Side-chain swaps in a minibinder against a PilZ domain-containing protein

The target, a PilZ domain-containing protein from unclassified Candidatus Omnitrophota: MWAGIDRRKFPRVNYKCLIYIKTKDSAKTISTDTENIGVGGICVILDEDLGLFRGVNVELSVGEGENSSIKCSGTVVWVVKKRPVRERTAMRYDTGIEFVDIAPEGKEIISEIVENQLKQTDL

The starting binder, of 79 residues: NRRKEEIKEVAREIQEEVSENGGEGVSSDFFWFFYYIYKLVEEGNYEEAEELMDEFYDELSEDERKVMDKMMELFRELQ

The site centres on the target strand running from V77 to K82, flanked by N36, C43 and E98, the loop-and-strand pair L52 and F53, and an N-terminal loop carrying W2 and I5. The binder's first helix lies against target L52, F53 and the strand backbone. Its second helix covers target V77, W78 and V80 and, with the third, meets the N-terminal loop. Below, target residues are labelled as such and all others belong to the binder. Every structure, and every gain, loss or tie in binding, is computed rather than measured.

1. For V26→F/F31→Y, the predicted verdict is an equivalent binder. Y31, in the second helix, rests on target W78 and V80 as phenylalanine does, so its hydroxyl adds no evident interaction. The loop residue F26 finds no lasting partner.

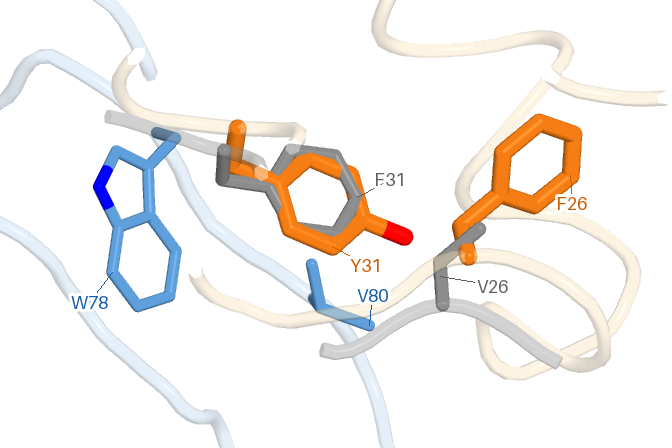
F31→Y and V26→F near target W78 and V80, with old side chains gray, new ones orange and target residues blue. In every panel, a dashed line is a polar contact in that particular model; the text goes by what most predictions agree on, which may be fewer bonds.

2. R12→Q/S19→D/D29→E is predicted to impair binding. In the first helix, Q12 retains target L52 but loses target F53, perhaps because it lacks arginine's reach. D19 still hydrogen-bonds to the backbone of target K81, and E29 still touches target W2. The salt bridge from E24 to target R83 disappears.

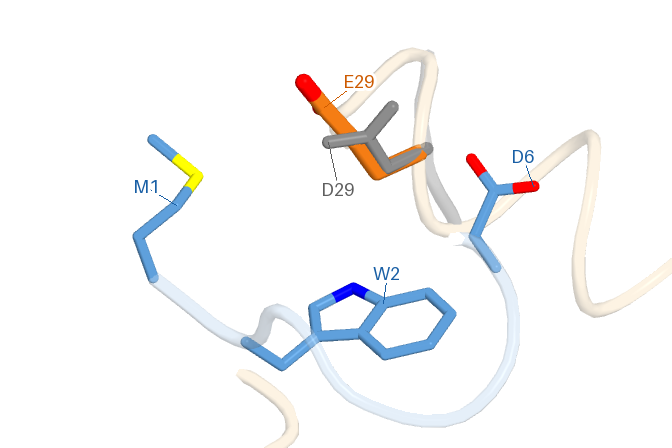
D29→E beside target M1, W2 and D6.

3. The R12→N/S19→T/E55→D mutant should bind less avidly than the running best. Again a shorter residue 12 loses target F53, and E24 loses its salt bridge. T19 leans on target K81 without serine's backbone hydrogen bond. These losses apparently outweigh a new salt bridge from D55, in the third helix, to target R8.

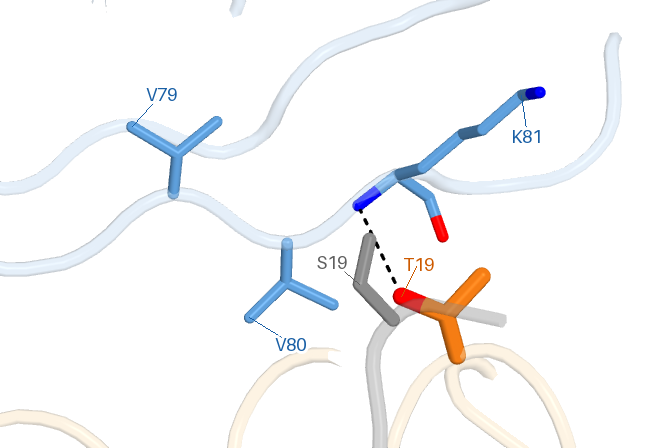
S19→T beside target V79, V80 and K81.

4. Predicted binding after G22→A/S28→D/F31→L remains comparable. D28, early in the second helix, keeps target W78 and gains a hydrogen bond to target N36, a benefit possibly offset by the nearby negative charge of target D94. L31 covers target W78 and V80 without needing a ring, while A22 makes no stable contact. The E24 salt bridge goes here too, so it seems dispensable.

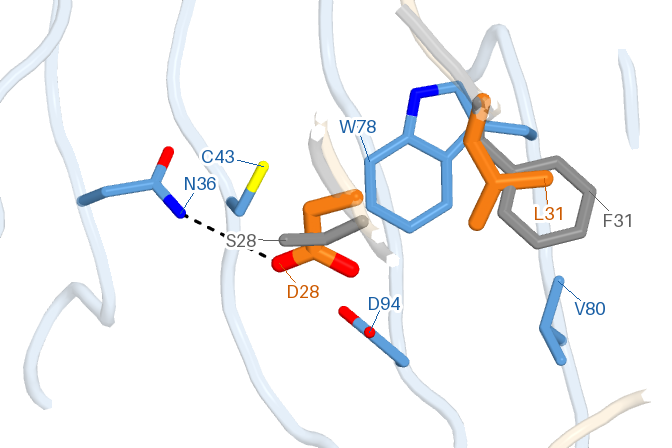
S28→D and F31→L among target N36, C43, W78, V80 and D94.

5. Variant N21→R/F33→T/V41→A is modelled as equivalent to the running best. T33 gives up phenylalanine's packing against target W2 and I5, a first suggestion that this loop contributes little. R21 only grazes target R83, and position 41 has no regular partner before or after.

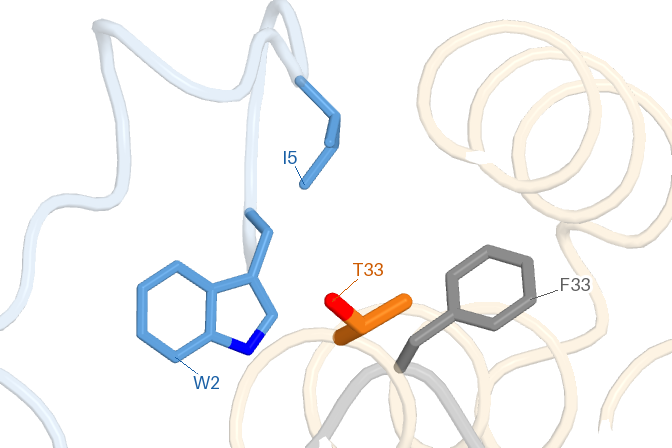
F33→T beside target W2 and I5.

6. For Q15→N/F31→L/Y36→F, the computed verdict is again equivalence. Though shorter, N15 preserves the first helix's contacts with target L52 and W78 and its hydrogen bond to the target V79 backbone. L31 again substitutes for the ring, and F36 meets target I5 and F10 without tyrosine's hydroxyl.

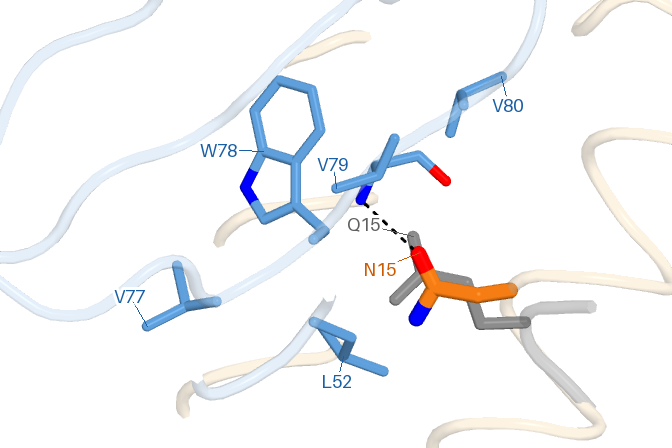
Q15→N among target L52, W78 and V79.

7. L52→Q/F56→K is not expected to move binding. Both swaps make the third helix more polar: K56 abandons target W2 and I5, and Q52 brushes target R8 instead of target I5. The binder shifts, with K39 meeting target W2 as D29 and F33 leave it. This edge of the interface appears able to rearrange cheaply.

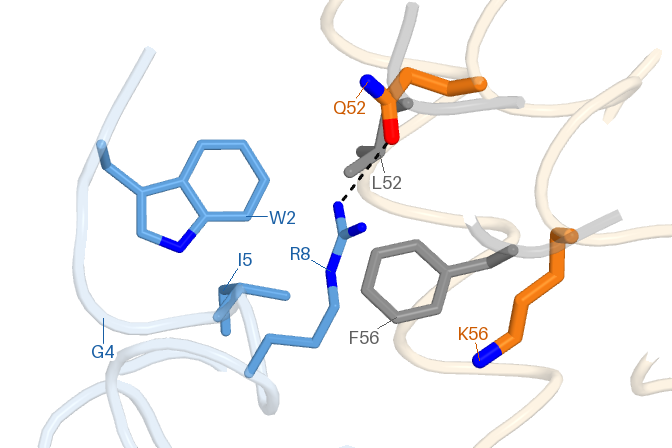
F56→K and L52→Q near target W2, I5 and R8.

8. The Y36→M/E59→N mutant should bind much as the running best does. M36 holds target I5 but releases target F10, and N59 loses glutamate's contact with target W2. Trimming contacts on the N-terminal side once more carries no clear cost.

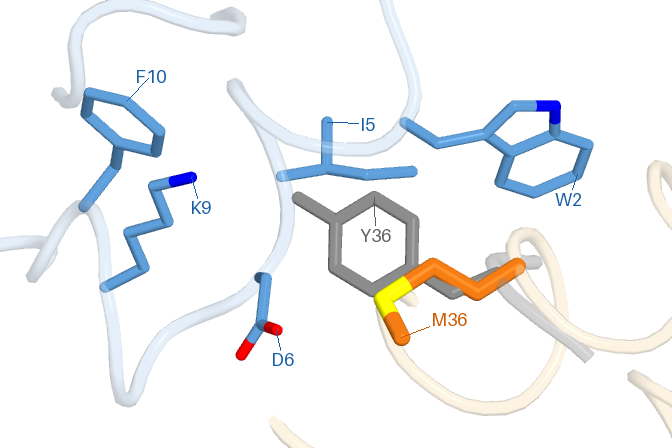
Y36→M near target I5 and F10.

9. Predicted binding after S19→F/E24→W deteriorates. F19 lies against target V80 but has no side-chain group to hydrogen-bond with the target K81 backbone. W24 forfeits the salt bridge to target R83, and the binder shifts position. Since that bridge has been lost harmlessly before, position 19 is the likelier cause.

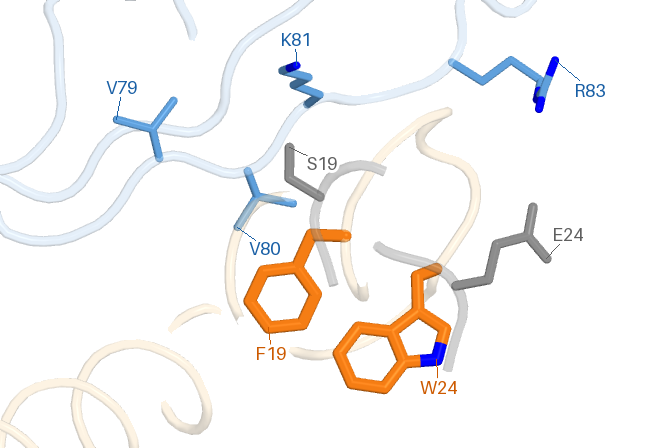
S19→F and E24→W near target V80, K81 and R83.

10. Variant G23→L/F30→Y/F33→L is modelled as a compromised binder. None of the new side chains engages the target consistently. L33 loses target W2 and I5, but so did the tolerated T33, and F30 only skims target W2 to begin with. Leucine may disturb the loop where G23 passes target V80 to K82, although the contacts do not settle this.

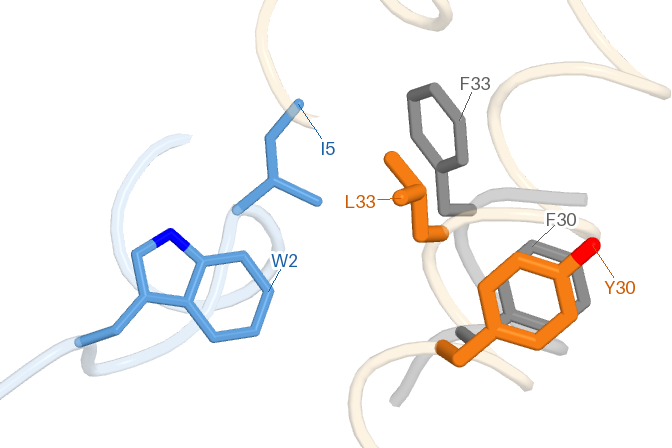
F33→L and F30→Y near target W2 and I5.

11. For F31→L/Y35→H, the predicted verdict is an improved binder, which becomes the running best. L31 keeps target W78 and V80. H35, like tyrosine, sits against target V77 and E98 and hydrogen-bonds to the latter. Elsewhere, D29 gains a salt bridge to target R7 and W32 reaches target C43. Because L31 appeared in two neutral variants, the smaller ring at 35 may be what lets the helix settle better, but it is not tested alone.

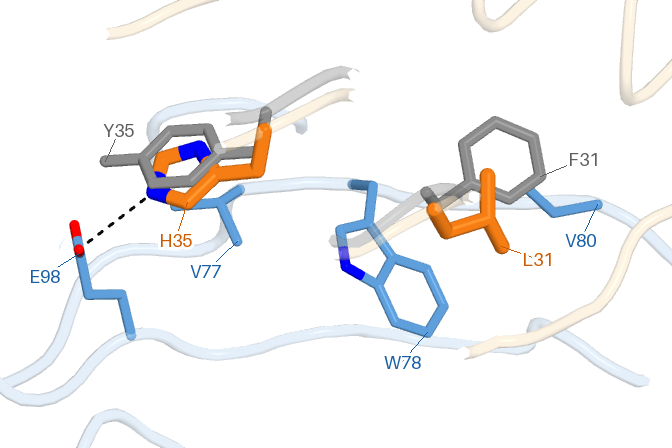
Y35→H and F31→L against target V77, W78, V80 and E98.

12. S27→N/S28→K/L60→F is predicted to leave binding unchanged. K28 lies on target W78 and forms a salt bridge with target D94, but approaches the positive target K82, so the charge effects may cancel. The loop residues N27 and F60 both lose touch with target W2.

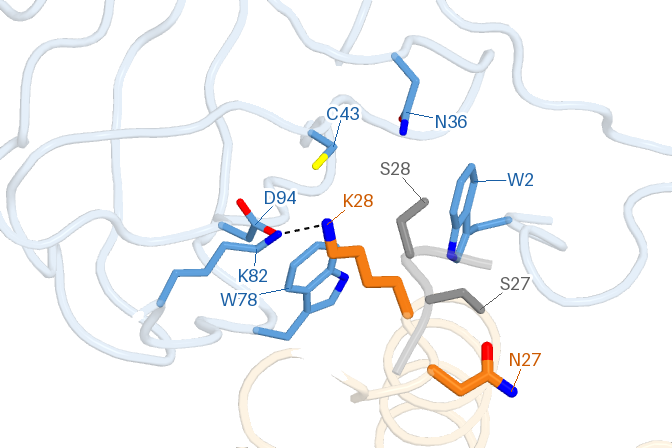
S28→K and S27→N near target W2, W78, K82 and D94.

13. The Q15→F/S19→N mutant should bind more avidly than the running best, and replaces it. F15 surrenders the hydrogen bond to the target V79 backbone but spreads across target L52, W78 and V80. N19 takes over that bond while keeping the one to target K81, and the G23 backbone now bonds to target K81 and K82. The swaps look complementary, with a ring covering the hydrophobic patch and an amide satisfying the strand edge.

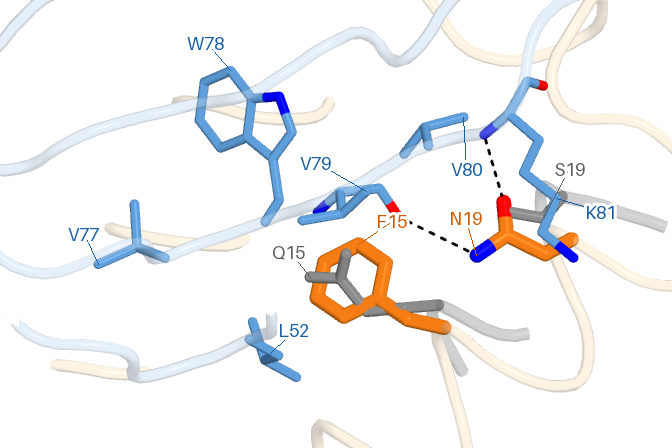
Q15→F and S19→N along target L52, W78, V79, V80 and K81.

14. Computed binding after E42→M/K70→R stays comparable. These positions, in the second and fourth helices, make no sustained target contact with either the old or the new side chains, which plausibly explains the tie.

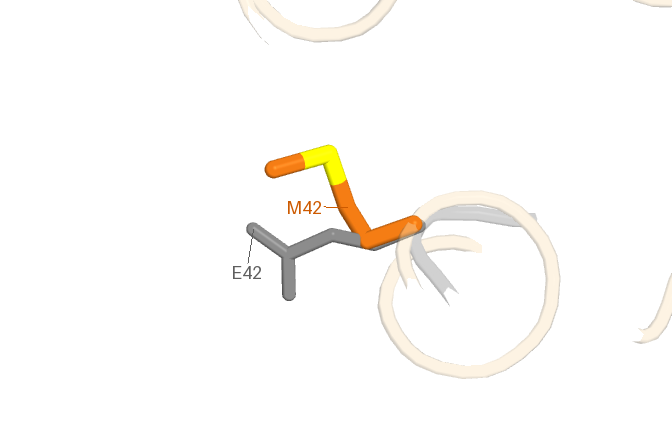
E42→M, with no target residue close enough to be drawn.

15. Variant N19→W/E64→M is modelled as a severely compromised binder. W19 presses on target V80 and K81 but loses asparagine's hydrogen bonds to the strand, and the backbone bond from G23 to target K81 goes too. Position 64, in the fourth helix, gives up only a glancing contact with target W2. As with F19, a bulky ring seems a poor substitute for a polar group that pairs with the backbone.

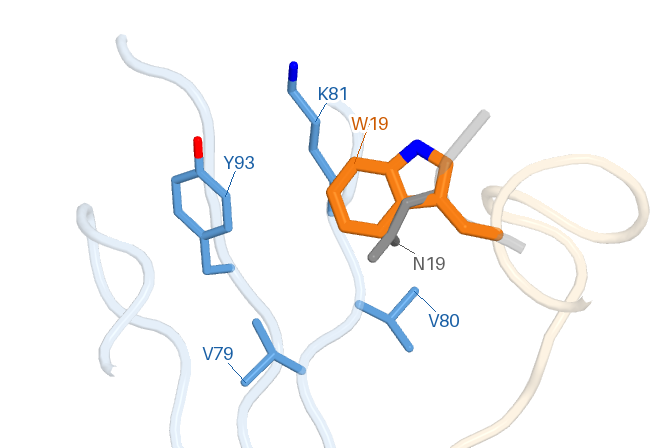
N19→W beside target V79, V80, K81 and Y93.

16. For D29→E/E64→N, the predicted verdict is an equivalent binder. E29 stays on target W2 but loses the salt bridge to target R7, which therefore seems inessential. N64 drops the faint contact with target W2, supporting the view that position 19 caused the preceding decline.

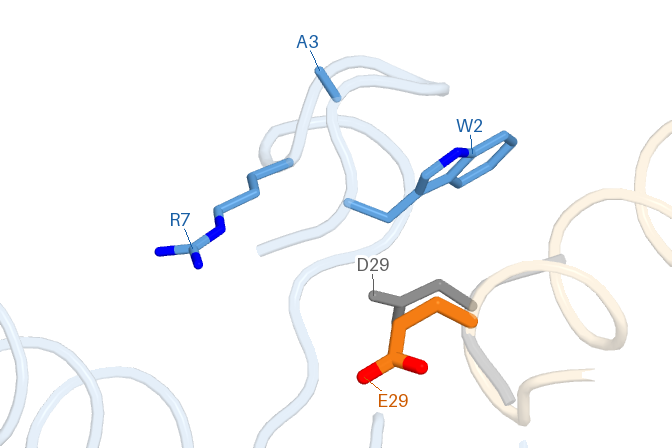
D29→E near target W2, A3 and R7.

17. K39→T/F56→A is expected to make little difference to binding. T39 loses lysine's salt bridge to target E98, though new packing of H35 against that residue may compensate. A56 still touches target W2 but no longer target G4, so a large side chain again appears unnecessary here.

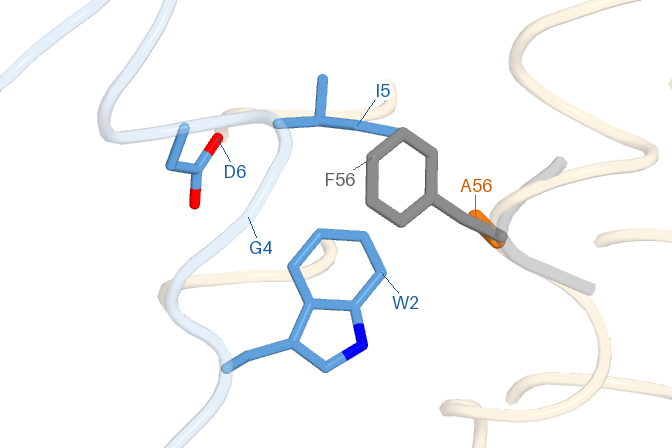
F56→A near target W2, G4 and I5.

18. The S28→E/M68→L/F75→L mutant should bind more avidly than the running best, and is carried forward. E28 keeps serine's hydrogen bond to target N36 and adds packing against target C43 and W78. Its extra length may suit this spot better than aspartate, which sat near target D94. L68 and L75, in the fourth helix, make no steady target contact, but an effect through the binder's fold cannot be excluded.

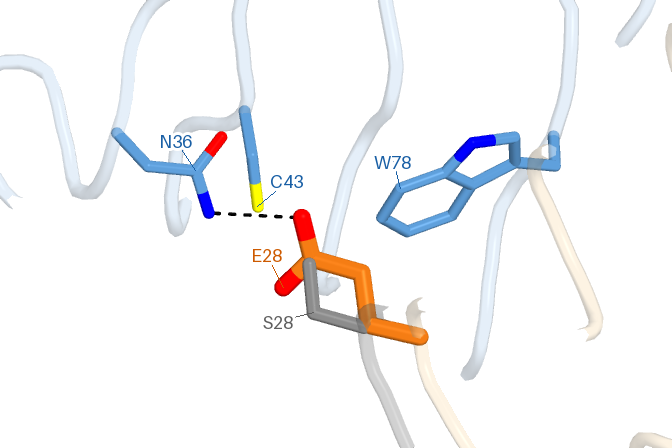
S28→E against target N36, C43 and W78.

The best design overall combines Q15→F/S19→N/S28→E/F31→L/Y35→H/M68→L/F75→L. It is predicted to bind far better than the start, and its interface is modelled with confidence.

Its sequence: NRRKEEIKEVAREIFEEVNENGGEGVSEDFLWFFHYIYKLVEEGNYEEAEELMDEFYDELSEDERKVLDKMMELLRELQ

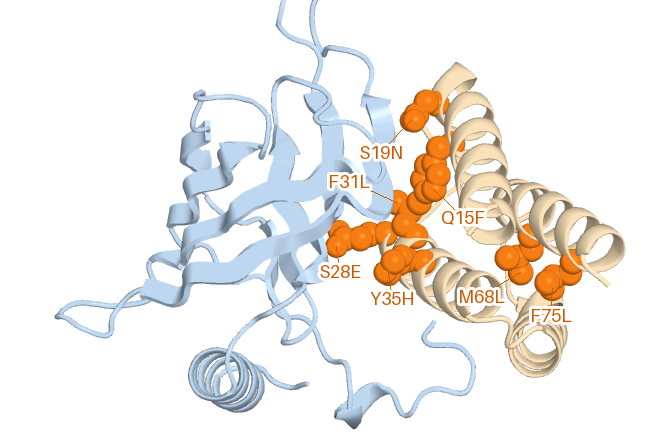
The whole final complex, with the target pale blue, the binder pale orange and side chains that differ from the start as orange spheres.

The predictions favor a binder anchored on the target strand from V77 to K81. Hydrophobic side chains cover target L52, W78 and V80: phenylalanine at 15, leucine or an aromatic residue at 31, and the never-varied W32. Position 19 calls for a compact hydrogen-bonding group, with asparagine bridging the backbone of target V79 and K81. Around this core, the favored residues are glutamate at 28 for target N36, C43 and W78, histidine at 35 for target V77 and E98, and arginine at 12 for target F53. Each of these assignments is an inference from swaps made in combination.

The predictions argue against large rings at 19, shorter side chains at 12 and, more tentatively, bulk at G23. Packing against target W2 and I5 and the outlying salt bridges appear negotiable, and are best not pursued at the expense of the strand.